Target, the small ribosomal subunit protein bS6m from Jaculus jaculus: MPRYELALLLKAMQRPETVAALKRTVEALLDRGAIVRNLESLGERTLPYKISAHSQKHRRAGYFLVDFYAPTTMVDSILDHLSRDTDVVRPTVVKHPLTQEVKECDGIVPVPLQEKLYSTKRSKK

Starting nanobody (VHH): QVQLVESGGGLVQAGGSLRLSCAASGATFSLPGMTWFRQAPGKEREFVAAVFSDDGSTTYLPSVKGRFTISRDNAKNTVYLQMSSLKPEDTAVYYCGGGSDVTFWFPGSVDYWGQGTQVTVSS

Predicted complex (target, then binder):
Amino acid sequence: MPRYELALLLKAMQRPETVAALKRTVEALLDRGAIVRNLESLGERTLPYKISAHSQKHRRAGYFLVDFYAPTTMVDSILDHLSRDTDVVRPTVVKHPLTQEVKECDGIVPVPLQEKLYSTKRSKK
Amino acid sequence: QVQLVESGGGLVQAGGSLRLSCAASGATFSLPGMTWFRQAPGKEREFVAAVFSDDGSTTYLPSVKGRFTISRDNAKNTVYLQMSSLKPEDTAVYYCGGGSDVTFWFPGSVDYWGQGTQVTVSS
């Protein structure tokens, strides 16, 4: 199974709602045969521009990374599920940085600013 | 200061049962939840089961769902893992962990670890 990274933007919420959204996200991955290695919080951040999601505009979001293995055929289902979650501002899946490939499911251009930021964090090894 | 102590591990035959305990001591504070992890030789430490403080809900590694039950006794400040229908592949050192971050149920965000208790399942 290939290794992926989910960059998950959650709307700014209180801790109970954030925990519930993360639980739903991880359970959706597990239900689709994923093996979740790690979940990391990068904190709440101001977005470079307002993102419209679920009939709301968002200026701030909680940033999370999910490190997982999944069947290639299930990645679209994972993204589709997450796009319906009203607490999810944006899900993005890329191949894990060690592979340096970009998943096309959400239409994000390969080698984006996100990958540069991510690569800088990982350039030490 | 938080200390976590696991107990209840041992040698058991396949199909058998064990109950693990994780006693917290040294301080009492509100955490978003507590988690059991396991680590088999040569493998990474993996999530097994978590109990969430806000709503009392639980989540499980799919391979243990229906066989393992996590529970929490707030009066005793203790978390349990009831394991049944044990298989040889469940052999590992079992750890309890906790942390203040909302991502506490994965190893990278655990602030407090126990020493671990060995579970060995023979065929």

The target site comprised a helical stretch, R15 to D31, and neighboring strands, chiefly I35 to S41 with F64 and Y69. Initially, the binder's CDR2 lay along the helix, CDR3 spanned helix and strands, and framework E44 formed a salt bridge with target R37. Numbering is sequential along each chain, not by an antibody scheme. All structures and effects on binding were computed, not measured.

T59F+D101P was predicted to weaken binding greatly. In CDR2, T59 had hydrogen-bonded to target E27, while D101 in CDR3 had only grazed target S41. The candidate could not be placed reliably. Phenylalanine cannot make that hydrogen bond and proline restricts the backbone, so either may have been responsible.

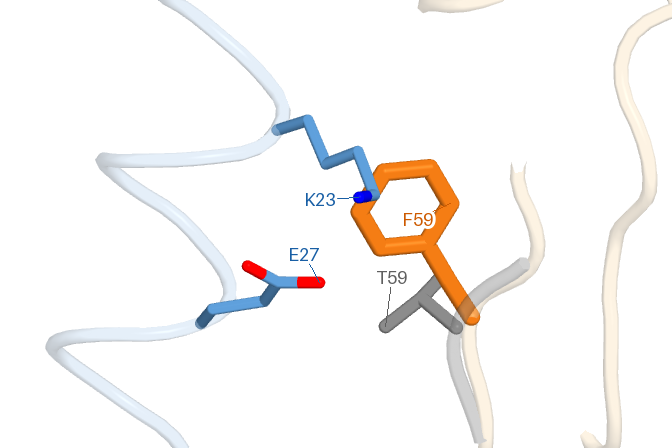
T59F laid onto the earlier pose near target K23 and E27, with the old side chain gray, the new one orange and target residues blue. Throughout, dashed lines are the polar contacts of just the one model drawn; the text follows the consensus of the predictions, so the two can differ.

V102Y+F106G, both in CDR3, was predicted to strengthen binding and became the best design so far. Y102 kept valine's contacts with target R15, V19 and L22, though not F64. G106 gave up phenylalanine's packing against target V26, V36, N38 and L39, but binder G108 gained a backbone-to-backbone hydrogen bond with target R37. Binder P107 and F47 also met target R37 and L30, respectively. Removing the ring may have let the loop settle against the strand.

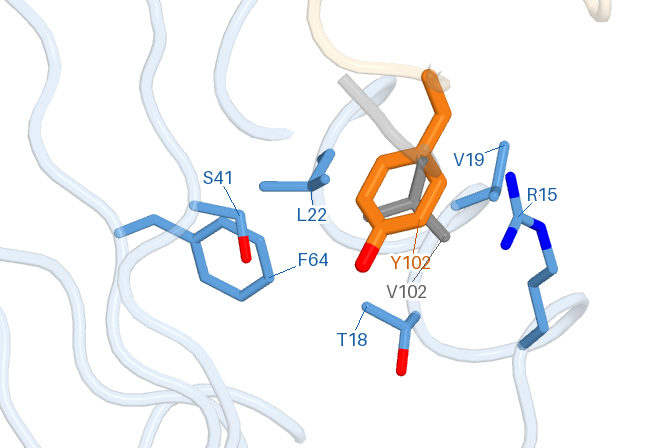
V102Y among target R15, V19, L22 and F64.

With F52Y+Y102A, the nanobody was far less likely to bind, by the model. F52 in CDR2 had rested on target V19 and K23, and Y102 on target R15, V19 and L22. No dependable pose emerged. Alanine probably left this largely nonpolar patch uncovered, and the added hydroxyl at 52 may also have fitted poorly.

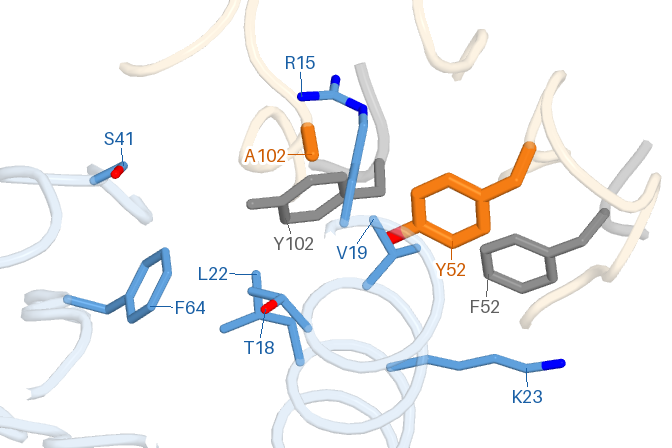
F52Y+Y102A beside target R15, V19, L22 and K23.

W105V+G108N was predicted to diminish binding sharply, leaving the pose uncertain. In CDR3, W105 had lain across target K23, V26 and L39, a span probably too wide for valine. Asparagine may also have disturbed the backbone bond between binder G108 and target R37.

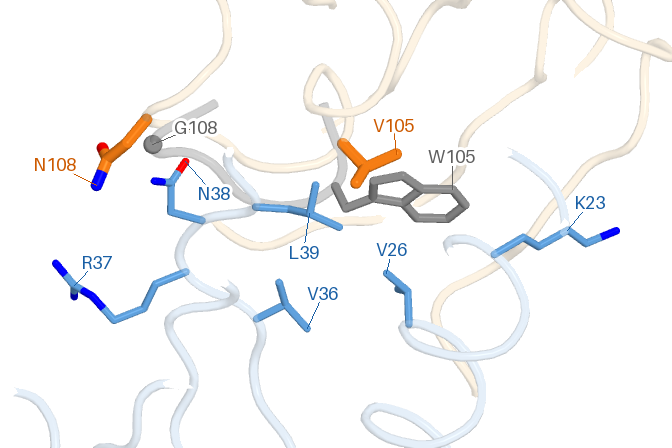
W105V+G108N with target K23, V26, R37 and L39.

D54E+W105Y was predicted to boost binding, and both mutations were carried forward. D54 in CDR2 had lacked a consistent partner in the best design so far, whereas glutamate, one methylene longer, formed a salt bridge with target R15. Y105 retained only target V26 among tryptophan's contacts, and binder F52 lost target K23. The new charge pair plausibly outweighed the lost packing, though the mutations were not tested separately.

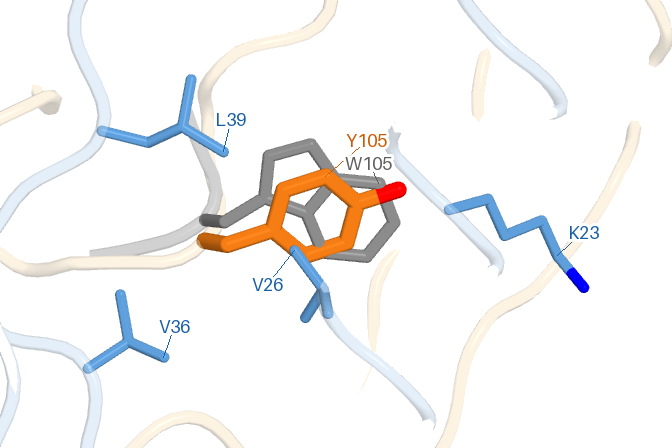
W105Y near target K23, V26 and L39.

For T103D+G106D, the prediction was much weaker binding. In CDR3, T103 had leaned on target L39, and G106 had skimmed target V36 to N38. The candidate had no trustworthy pose. Carboxylates are costly to bury against nonpolar side chains, and nearby target E40 may have repelled D103.

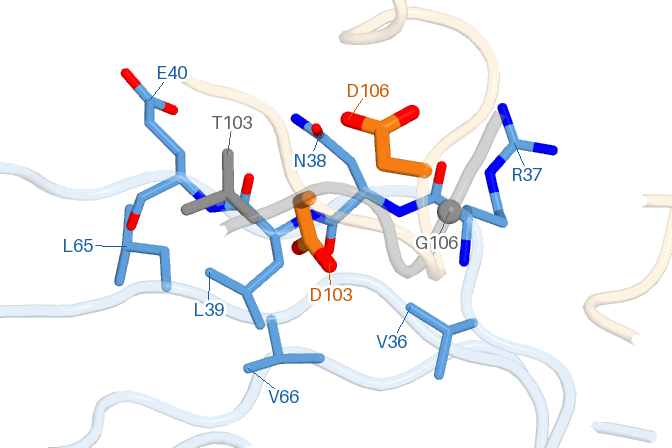
T103D+G106D laid onto the earlier pose along target V36 to E40.

P32Y+T59L was predicted to strengthen binding greatly and became the best design so far. Where T59 had touched only target E27, leucine reached target K23, E27 and L30, probably suiting both L30 and the hydrocarbon stems of the charged residues. Nearby, binder S57 hydrogen-bonded to target K23, F52 regained that lysine, and E54 met target P16, although binder D101 lost a salt bridge to target R15. Position 32 in CDR1 made no lasting contact before or after, so the contacts pointed to leucine without excluding an indirect role for tyrosine.

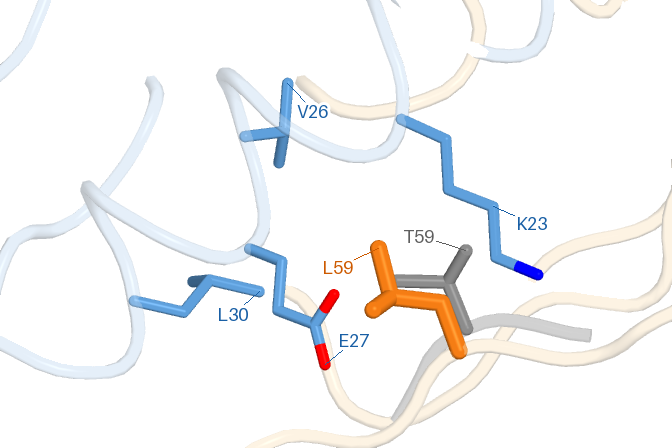
T59L beside target K23, V26, E27 and L30.

D101Y+Y102L made binding far less likely, by the model. Y102 had by now been nestled among target R15, T18, V19, L22 and F64, but leucine only brushed L22. Y101 exchanged aspartate's contact with target V19 for a faint one with target S41. Binder E54 also lost target R15 and P16, and Y105 lost a hydrogen bond to the target K23 backbone, suggesting a loosening along the helix.

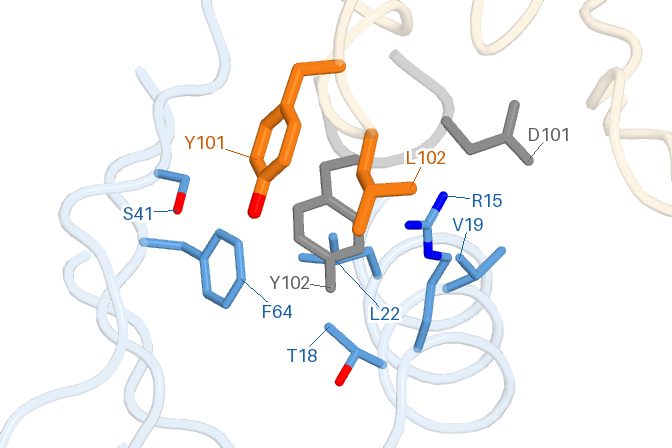
D101Y+Y102L among target R15, V19, L22 and S41.

L59E+Y102K was predicted to weaken binding severely, and no reliable pose was found. Both mutations put charge where binder side chains had packed against the helix. E59 would likely have faced target E27, and K102 target R15, each a meeting of like charges.

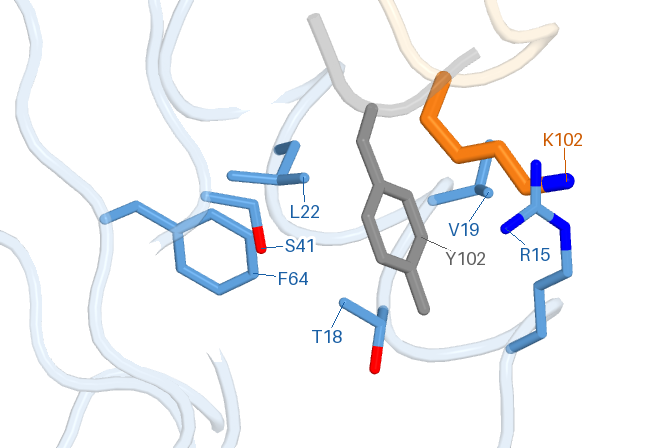
Y102K laid onto the earlier pose near target R15, V19 and L22.

E54D+G108L left predicted binding about the same and was not kept. The shorter D54 lost target R15 and P16 and scarcely reached target V19. L108 preserved the backbone bond to target R37 and added packing against target R37 and N38. However, binder E44 lost its salt bridge, and S109 its hydrogen bonds to target N38. Gains and losses may have cancelled.

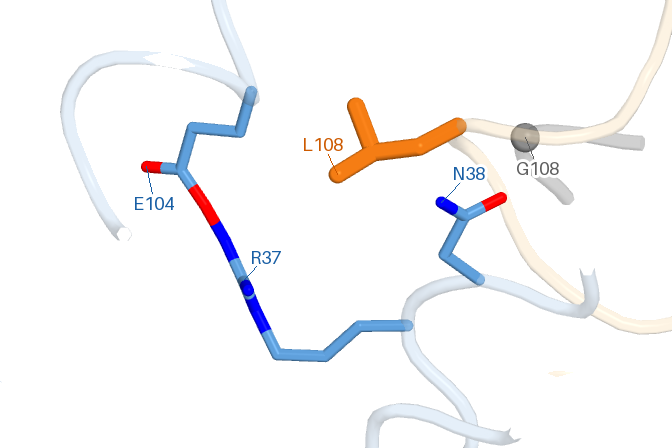
G108L next to target R37 and N38.

By the model, L59G+Y105F was much less likely to bind. Glycine removed the side chain that had covered target K23, E27 and L30. Phenylalanine kept the ring at 105 but lacked the hydroxyl that presumably bonded to the target K23 backbone. The pose was unresolved, and either loss could have mattered.

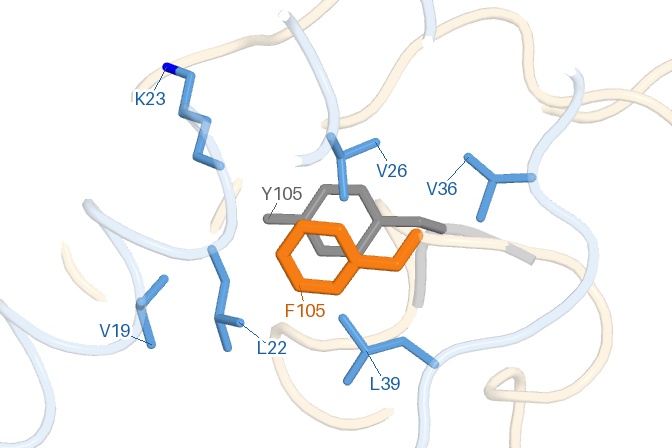
Y105F with target K23, V26 and L39.

T103I+S109L was predicted to diminish binding greatly, with no credible placement. In CDR3, T103 had contacted target L39 and E40, while S109 had hydrogen-bonded to target N38 and the L39 backbone. Larger side chains without hydroxyls probably suited this polar strand edge poorly.

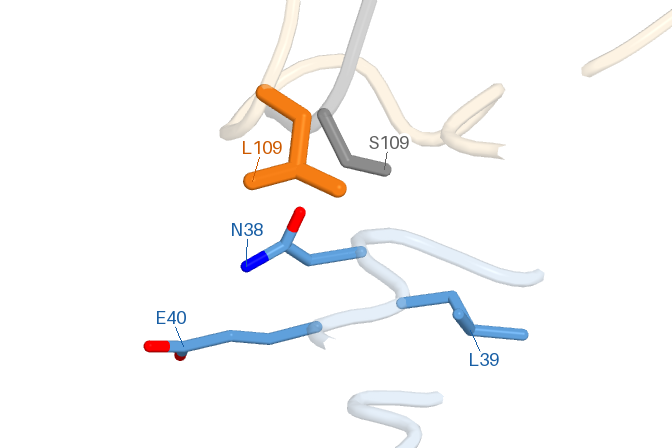
S109L beside target N38, L39 and E40.

S57Y+T103V was predicted to weaken binding substantially and gave no settled pose. Tyrosine may have been too bulky to reproduce serine's hydrogen bond to target K23. Valine is close to threonine in shape, so the earlier packing against target L39 and E40 offered no clear explanation at 103.

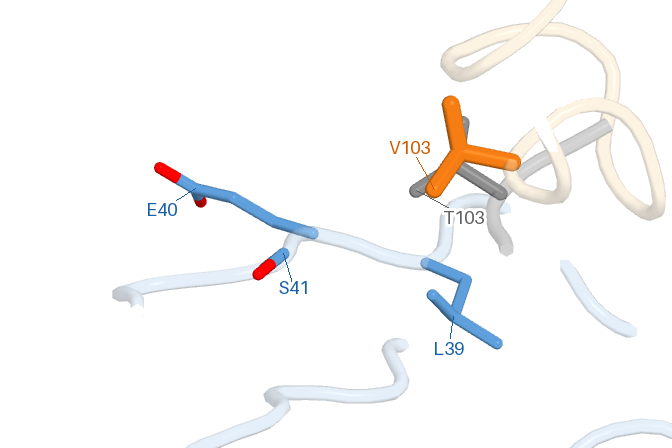
T103V near target L39, E40 and S41.

With D101Y+S109R, predicted binding fell steeply. Y101 hydrogen-bonded to target R15 and R109 formed a salt bridge with target E40, but the pose shifted. Serine's hydrogen bonds to the strand disappeared, and binder Y105 lost target K23, V26 and L39. The new contacts, including framework ones with target V36 and R37, apparently did not compensate.

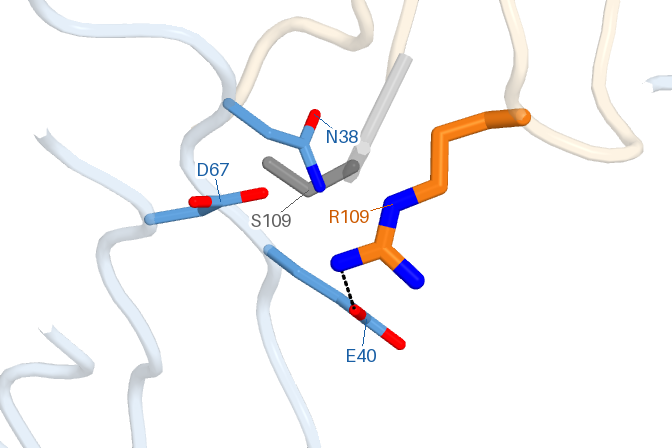
S109R with target N38, E40 and D67, the old binder laid onto the new pose.

L59P+Y102L was far less likely to bind, by the model. P59 kept target E27 but lost K23 and L30, and L102 held the helix contacts but missed target F64. Binder T58 and Y105 lost their hydrogen bonds to target K23. Proline may have distorted CDR2, while leucine seemed to lack tyrosine's reach.

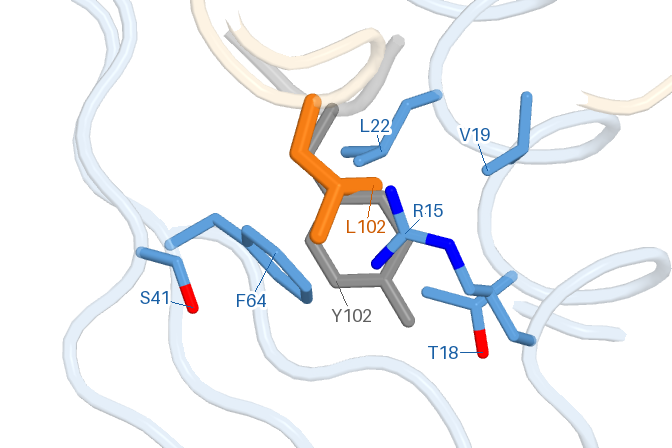
Y102L among target R15, T18, V19, L22 and F64.

The best design overall carried P32Y+D54E+T59L+V102Y+W105Y+F106G. By the model, it was far more likely to bind than the starting nanobody, and its interface was predicted with confidence.

Final sequence: QVQLVESGGGLVQAGGSLRLSCAASGATFSLYGMTWFRQAPGKEREFVAAVFSEDGSTLYLPSVKGRFTISRDNAKNTVYLQMSSLKPEDTAVYYCGGGSDYTFYGPGSVDYWGQGTQVTVSS

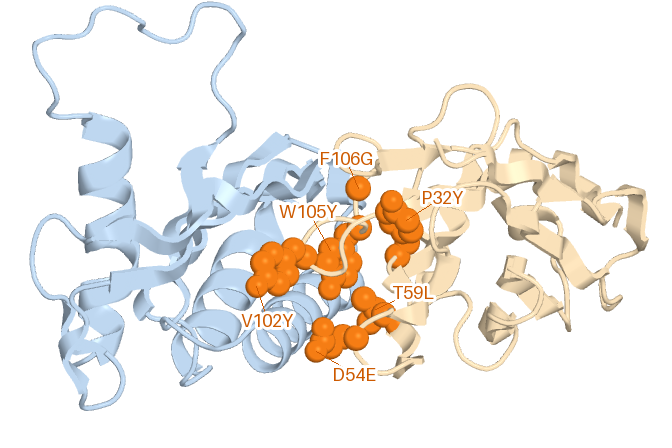
The final complex, with the target pale blue, the binder pale orange and the mutated side chains as orange spheres.

The predictions favored a binder that covered the target helix while hydrogen-bonding along the adjacent strand, though paired mutations left individual contributions uncertain. On the helix side, this meant tyrosine at 102 over target V19, L22 and F64, tyrosine at 105 by target K23 and V26, and leucine at 59 reaching target L30. Along the strand, they favored compact T103, G106 and S109, with the backbone at 108 bonded to target R37. Binder E54 and E44 paired with target R15 and R37, although a candidate bearing L108 lost both salt bridges with little predicted change. The changes to avoid, each seen only within a pair, were new charges at 59, 102, 103 or 106, replacing L59 or Y102 with smaller residues, valine or phenylalanine at 105, and bulk in place of S57 or S109.